Mutating a helical minibinder against RidA

The target was the enamine deaminase RidA: MQRRLISSGSPFEKPIGFSRAVRVGNTIAVSGTAPIAPGGGTAYPGDLYRQTLTCIEIIKDAIEKAGGGLEDVIRTRIMLVDITRWQEAASAHGKFFGDIRPASTFVEVSRFIDADWLVEMEADCVVA

The starting minibinder was: SRELTAGQLAFELIWGAHQYARRLAGGNYELRRKLIGYADRKFAAIQDETEDLPESEQRAALRAVAREVRRSALEEKARLQ

Computed backbone of the complex, before any changes:
Amino acid sequence: MQRRLISSGSPFEKPIGFSRAVRVGNTIAVSGTAPIAPGGGTAYPGDLYRQTLTCIEIIKDAIEKAGGGLEDVIRTRIMLVDITRWQEAASAHGKFFGDIRPASTFVEVSRFIDADWLVEMEADCVVA
Amino acid sequence: SRELTAGQLAFELIWGAHQYARRLAGGNYELRRKLIGYADRKFAAIQDETEDLPESEQRAALRAVAREVRRSALEEKARLQ
Repeated sequence: MQRRLISSGSPFEKPIGFSRAVRVGNTIAVSGTAPIAPGGGTAYPGDLYRQTLTCIEIIKDAIEKAGGGLEDVIRTRIMLVDITRWQEAASAHGKFFGDIRPASTFVEVSRFIDADWLVEMEADCVVA
Repeated sequence: SRELTAGQLAFELIWGAHQYARRLAGGNYELRRKLIGYADRKFAAIQDETEDLPESEQRAALRAVAREVRRSALEEKARLQ
């Protein structure tokens, strides 16, 4: 099967060896996605709700570049540095996925690469 | 010691630029975001522009961008003072 690599322009993609998303056949895998502002750097420091929206917007763009849509998402993973704030992230998630209802995981992690990131998200898609 | 590959050097220089931006900006989030964003764009561009060149030329280009990014960061901080 042919592999399509989707870039979001991060300079770490080549040196680490990752892509924003990878499509093989009808499957799309979206990498862990941090809340990166347009132009770079962290969007909305301290604001978990808006950071989560930003992650989903980046994920959505990557899926679209791979020929899918958010309606094709079957799995989301939401990683948080502070699980006690899970309702803020869930609210943002519900805004995009309320009707799609993917299999989802919310989990606490110790920290991310950038201390300004409150959340990181992954997504998996199957395109019908 | 062994010479780094272009990929290994890119990782070192990009991460170094991020650390430098954080130190330079301190608690000024907007400055930190601007400095990191600039670094990311410059390193992404030079990697694309040089990907078909010999490793030695890729490394030289990465080092040149790293110097430019550092100088630009200092200039940007100075403008805000």

All structures and binding changes reported here were predicted by a computational model, not observed.

In the first round, the binder variant carrying phenylalanine 11 to leucine, alanine 44 to phenylalanine and glutamine 58 to tyrosine was predicted to outperform the starting design. On helix 1, Leu11 kept the packing against target Phe12 and Ile16 and added Pro15. On helix 2, Phe44 reached beyond target Pro11 to Gly9 and Ser10, while Tyr58 on helix 3 made no steady contact. Broader nonpolar coverage plausibly outweighed the loss of binder Tyr29's hydrogen bond to target Thr42 and binder Glu51's salt bridge to target Lys14. With all three mutations, this became the incumbent, the design to beat.

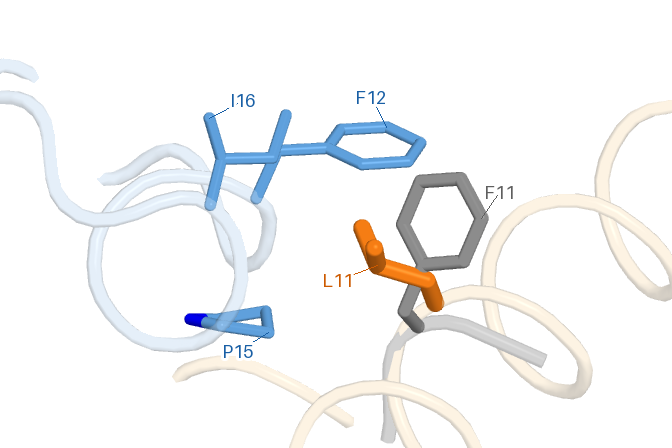
Phenylalanine 11 to leucine beside target Phe12, Pro15 and Ile16, with the old side chain gray, the new one orange and target residues blue. Dashes in these pictures mark polar contacts in a single prediction; the discussion ignores those that don't recur across predictions.

The takeaway for arginine 22 to lysine, aspartate 40 to proline and glutamine 47 to lysine was that predicted binding deteriorated sharply. The variant had no reliable placement on the target. Previously, Arg22 had paired with target Asp114, Asp40 had rested on target Pro11, and Gln47 had hydrogen-bonded to that proline's backbone. A proline within helix 2 was one suspect, since it cannot donate a helical hydrogen bond.

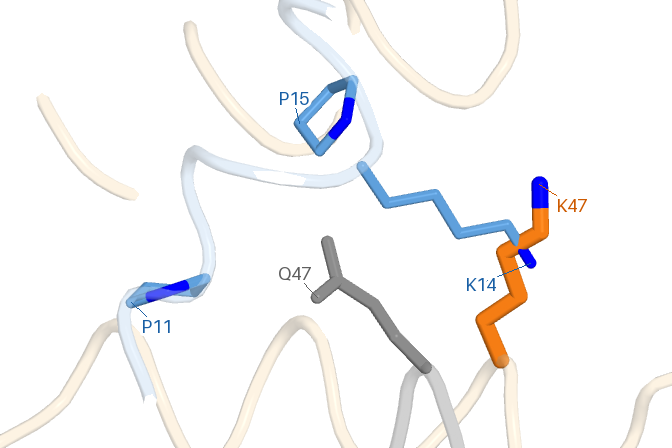
Glutamine 47 to lysine, laid onto the earlier pose near target Pro11, Lys14 and Pro15.

Where tyrosine 29 to serine, isoleucine 36 to alanine and phenylalanine 43 to tyrosine were made, modelled affinity slipped. Ser29 only grazed target Pro45, which the tyrosine had covered, and Ala36 gave up the contact with target Gly41. Tyr43 still met target Pro11. The shortened side chains probably left helix 2 less well seated.

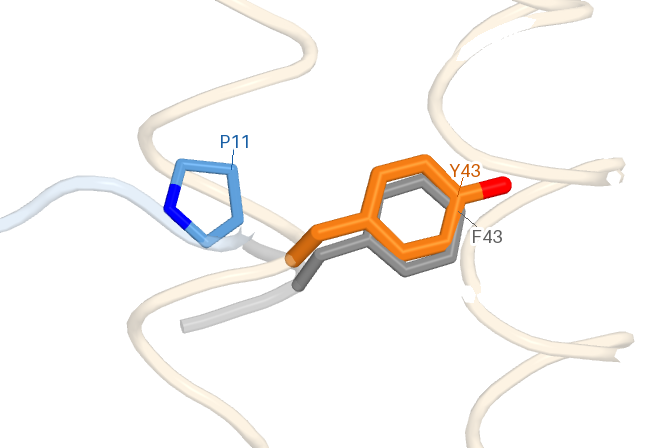
Phenylalanine 43 to tyrosine beside target Pro11.

Applied to the incumbent, histidine 18 to lysine and arginine 32 to glutamate were predicted to be detrimental. Lys18 still lay against target Phe12, but Glu32 replaced a salt bridge to target Asp116 with a nearby like charge. Repulsion was the likely cost, and a new backbone hydrogen bond from binder Gly37 to target Gly39 did not make up the difference.

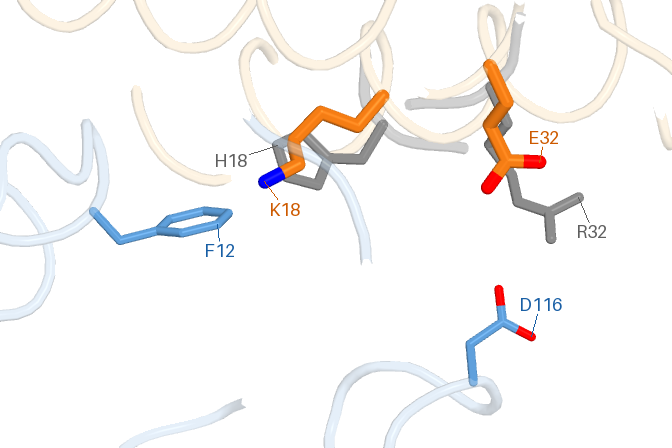
Arginine 32 to glutamate and histidine 18 to lysine, with target Phe12 and Asp116.

The variant with arginine 41 to serine and phenylalanine 44 to leucine was computed to perform on par with the incumbent. Ser41 lacked the arginine's hydrogen bond to the backbone of target Gly39, and Leu44 held target Gly9 and Pro11 without Ser10. Apparently that bond was dispensable here, and a sizeable aliphatic group could stand in for the ring. The incumbent was retained.

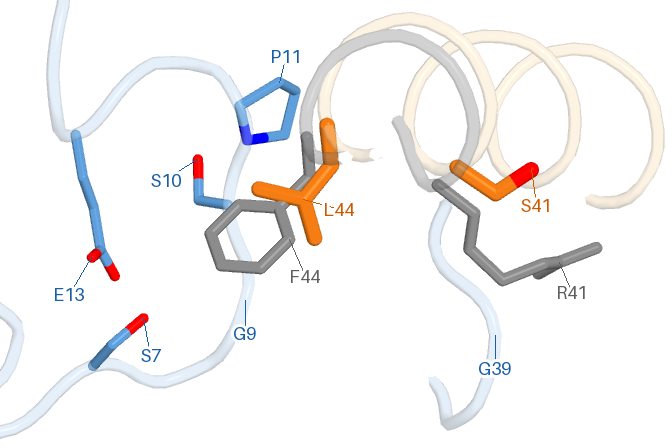
Phenylalanine 44 to leucine and arginine 41 to serine, with target Ser7, Gly9, Ser10, Pro11, Glu13 and Gly39.

For tryptophan 15 to phenylalanine and phenylalanine 44 to alanine, the prediction was that binding deteriorated. Phe15 contacted target Phe12 in place of Ile113, and Ala44 touched only target Pro11, leaving Gly9 and Ser10 uncovered. Both mutations removed hydrophobic bulk, so either could have been responsible.

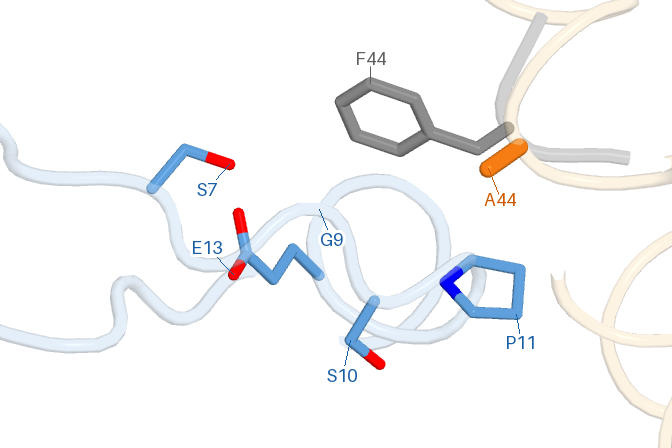
Phenylalanine 44 to alanine near target Ser7, Gly9, Ser10, Pro11 and Glu13.

With leucine 11 to isoleucine, isoleucine 14 to phenylalanine and glycine 37 to aspartate, expected affinity fell steeply. No dependable complex emerged. Leu11 and Ile14 had fitted around target Phe12, while Gly37 had skimmed the target's Gly39 to Gly41 stretch. Altered branching or added bulk may have crowded these sites, but there were no new contacts to confirm it.

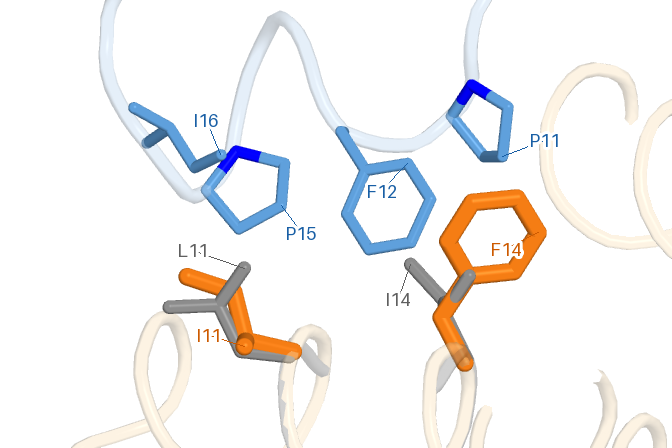
Leucine 11 to isoleucine and isoleucine 14 to phenylalanine, laid onto the earlier pose near target Pro11, Phe12, Pro15 and Ile16.

Applied together, glycine 7 to aspartate and glutamine 47 to tyrosine were predicted to benefit binding. Gly7 had only brushed target Pro15, whereas Asp7 packed against it and formed a salt bridge with target Lys14. Tyr47 preserved the glutamine's packing and backbone hydrogen bond at target Pro11 and also leaned on Lys14. A lysine offers a charged tip and a nonpolar stem, and the pair seemed to suit both. This variant became the incumbent.

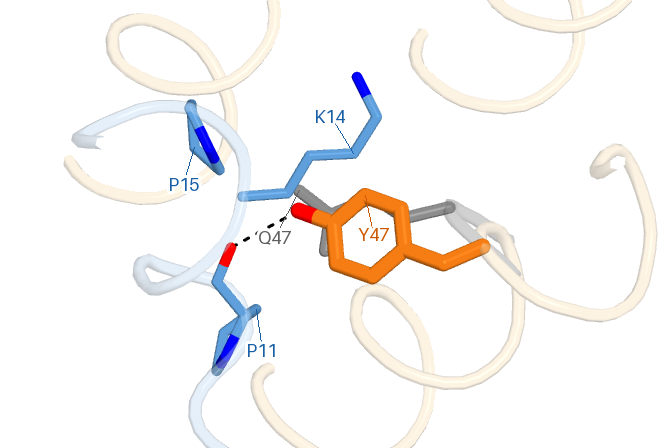
Glutamine 47 to tyrosine beside target Pro11, Lys14 and Pro15.

The variant bearing leucine 11 to methionine, arginine 33 to serine and tyrosine 58 to glutamine was predicted to perform far worse than the new incumbent. Met11 lost target Phe12, Ser33 kept target Gly41 but lost Ala37, and Gln58 gave up a glancing touch on target Lys14. Although binder Tyr47 gained target Pro15, thinner packing on both main helices probably mattered more.

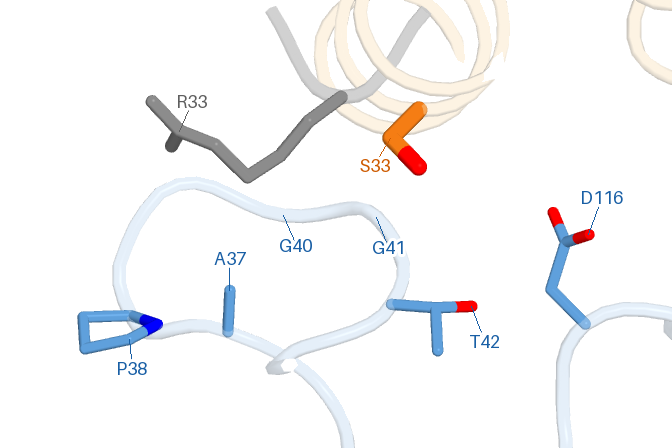
Arginine 33 to serine near target Ala37, Pro38, Gly40, Gly41, Thr42 and Asp116.

The outcome of aspartate 7 to isoleucine, tyrosine 29 to tryptophan and isoleucine 36 to tyrosine was weaker predicted binding. Ile7 could not pair with target Lys14 and scarcely reached Pro15. In this incumbent, Tyr29 had regained its hold on target Thr42, including the backbone hydrogen bond, but Trp29 met only Pro45. Tyr36 stayed on target Gly41. Extra hydrophobic surface seemed a poor exchange for well-placed polar groups.

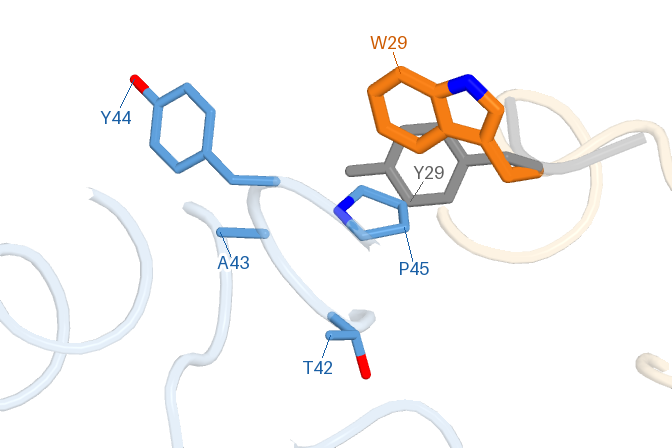
Tyrosine 29 to tryptophan near target Thr42, Ala43, Tyr44 and Pro45.

Where arginine 32 to proline, glycine 37 to aspartate and phenylalanine 44 to methionine were introduced, computed affinity dropped sharply. Met44 matched the phenylalanine's contacts, but Pro32 forfeited the salt bridge to target Asp116 and may have distorted helix 2. Asp37 pressed on target Gly39, while binder Arg33 and Arg41 lost their holds on target Gly41 and Gly39, respectively. The helix appeared to sit poorly against this glycine-rich loop.

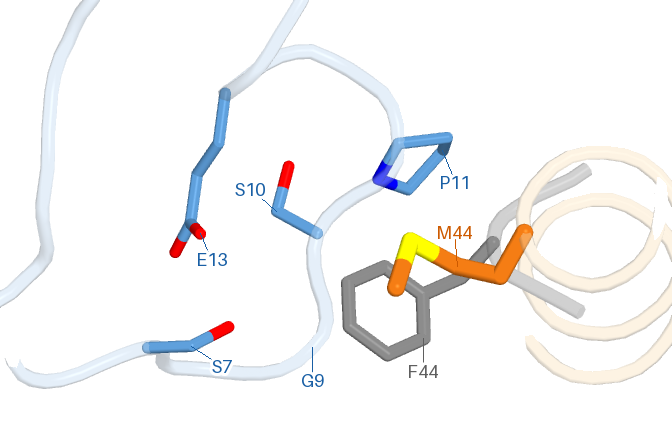
Phenylalanine 44 to methionine near target Ser7, Gly9, Ser10, Pro11 and Glu13.

The combination of aspartate 7 to histidine, arginine 22 to lysine and arginine 33 to histidine was predicted to be highly detrimental. The binder shifted on the target, and none of the new residues made steady contact. The salt bridges to target Lys14 and Asp114 vanished, as did the packing on target Ala37 and Gly41. Lysine kept the charge at position 22, but charge alone did not preserve the pairing in this variant.

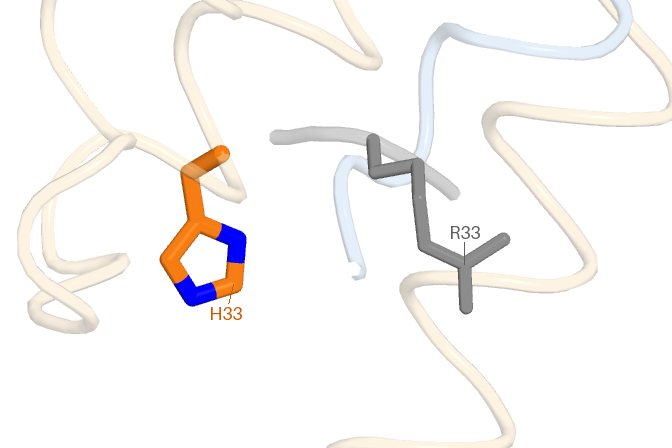
Arginine 33 to histidine, with the old binder laid onto the new pose and no target residue near enough to draw.

Against the target, the variant with arginine 33 to lysine and tyrosine 47 to tryptophan was predicted to trail the incumbent. Lys33 kept target Ala37 but lost Gly41. Trp47 retained the tyrosine's interactions and added target Pro15, and binder Tyr58 gained a hydrogen bond to target Lys14. The contacts did not readily explain the decline, unless the loss at Gly41 outweighed these gains.

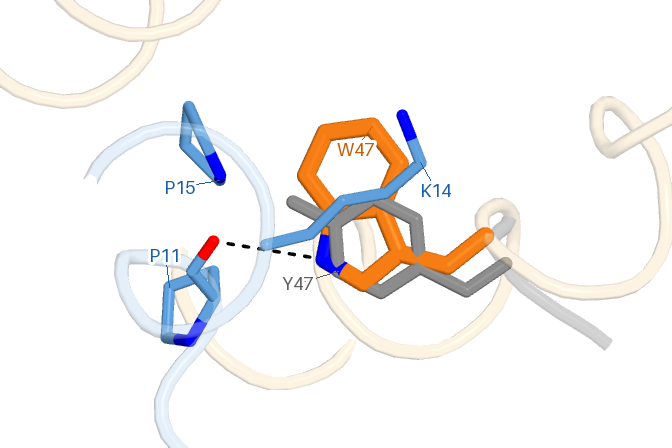
Tyrosine 47 to tryptophan beside target Pro11, Lys14 and Pro15.

The takeaway for aspartate 7 to isoleucine and tyrosine 47 to valine was a large loss of predicted binding. Ile7 rested on target Pro15, and Val47 on Pro11 and Pro15, but neither engaged target Lys14, and the hydrogen bond to the Pro11 backbone was gone. Nonpolar contact with the prolines apparently could not replace those interactions.

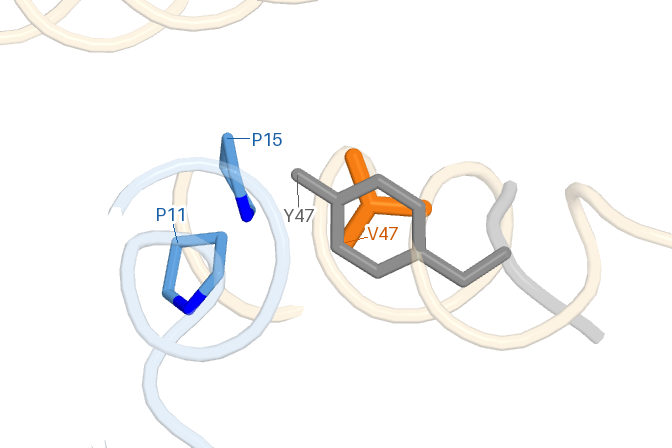
Tyrosine 47 to valine, with the old binder laid onto the new pose near target Pro11 and Pro15.

With aspartate 7 to tyrosine, tyrosine 29 to glutamate and phenylalanine 44 to proline, modelled affinity fell far. The binder could not be placed with confidence. The mutations removed the charge partner of target Lys14 and the rings that had covered target Pro45 and Pro11, and the new proline may also have disrupted helix 2.

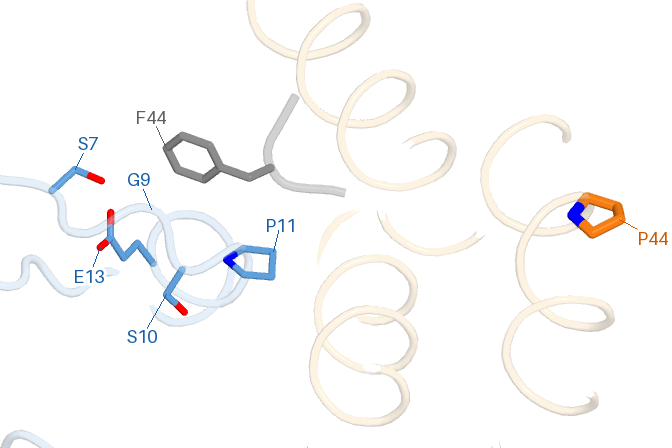
Phenylalanine 44 to proline, laid onto the earlier pose near target Ser7, Gly9, Ser10, Pro11 and Glu13.

Applied to the incumbent, isoleucine 14 to valine and arginine 32 to alanine were predicted to harm binding. Val14 still met target Pro11 and Phe12, but Ala32 could not bridge to target Asp116. Elsewhere, binder Phe43 left target Pro11 and binder Tyr47 gained target Pro15. As with glutamate and proline at position 32, the missing salt bridge was a plausible cause.

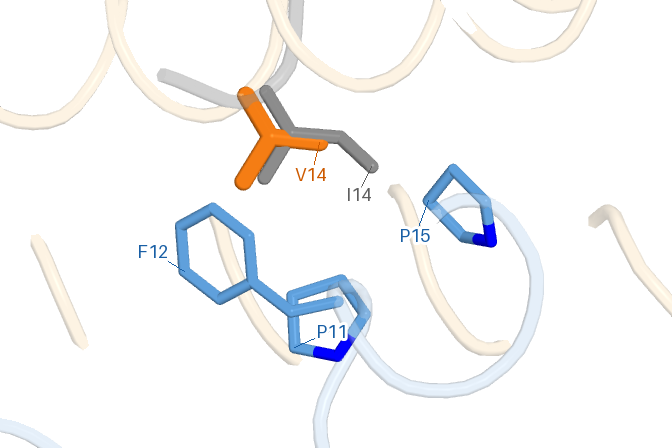
Isoleucine 14 to valine beside target Pro11, Phe12 and Pro15.

The variant carrying aspartate 40 to arginine and tyrosine 58 to glutamine was computed to perform much worse than the incumbent. Arg40 reached target Gly40 as well as Pro11, while Gln58 made no lasting contact. Binder Phe43 and Tyr47 both lost target Pro11, hydrogen bond included, perhaps displaced by the long arginine. New salt bridges from binder Asp48 and Glu51 to target Lys14 did not compensate.

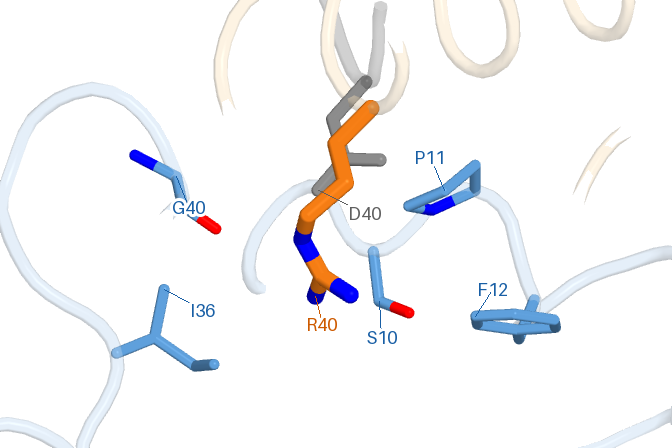
Aspartate 40 to arginine near target Ser10, Pro11, Phe12, Ile36 and Gly40.

For aspartate 40 to glutamate, arginine 41 to lysine and tyrosine 47 to leucine, predicted binding deteriorated greatly. Glu40 and Leu47 both stayed on target Pro11, but the leucine lost the backbone hydrogen bond and the contact with target Lys14. Lys41 let go of target Gly39. Because that loss had been tolerated earlier, suspicion fell more on position 47, though position 40 could not be excluded.

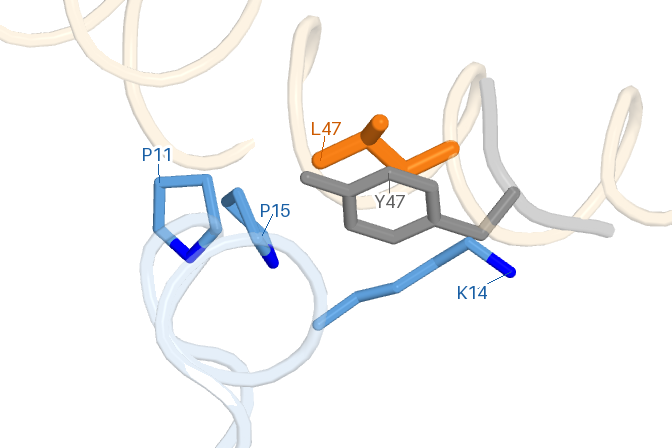
Tyrosine 47 to leucine beside target Pro11, Lys14 and Pro15.

Where aspartate 7 to leucine and leucine 11 to asparagine were made, expected affinity dropped steeply. No trustworthy pose was found. Leucine could not supply the salt bridge to target Lys14, and polar asparagine was probably a poor match for the hydrophobic patch of target Phe12, Pro15 and Ile16.

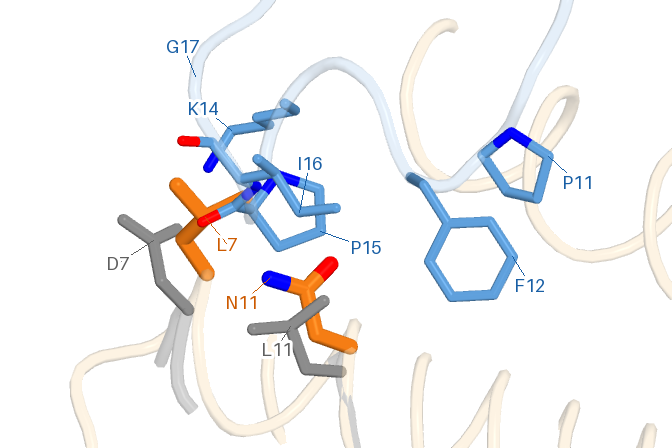
Leucine 11 to asparagine and aspartate 7 to leucine, laid onto the earlier pose near target Pro11, Phe12, Lys14, Pro15, Ile16 and Gly17.

The best design overall came from the eighth round and carried Asp7, Leu11, Phe44, Tyr47 and Tyr58. Its interface was modelled with confidence, and it was predicted to bind far better than the starting design.

Its sequence was: SRELTADQLALELIWGAHQYARRLAGGNYELRRKLIGYADRKFFAIYDETEDLPESEYRAALRAVAREVRRSALEEKARLQ

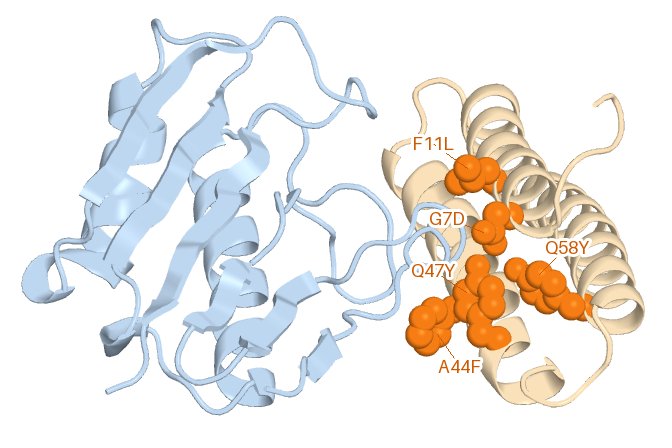
The final complex, with the target pale blue, the binder pale orange and side chains that differ from the start as orange spheres.

The predictions favored a binder that enclosed the target loop from Gly9 to Ile16, although mutations always came in groups and individual roles remained inferences. On helix 1, this meant nonpolar side chains, with Ala10, Leu11 and Ile14 against the target's prolines and Phe12, and Trp15 reaching target Ile113. On helix 2, it meant compact Asp40 and aromatic Phe43 at target Pro11, a bulky hydrophobe at 44, and a tyrosine at 47 that bonded to the Pro11 backbone while lying against target Lys14.

Around that core, the predictions favored complementary charges, with binder Asp7 facing target Lys14 and binder Arg22 and Arg32 facing target Asp114 and Asp116. Binder Tyr29, Arg33 and Ile36 suited the target loop from Ala37 to Pro45, while Arg41 seemed more expendable. They disfavored variants with prolines in helix 2, acids at 32 or 37, a polar residue at 11 or an aliphatic one at 47, and those that gave up the salt bridges at 7, 22 or 32.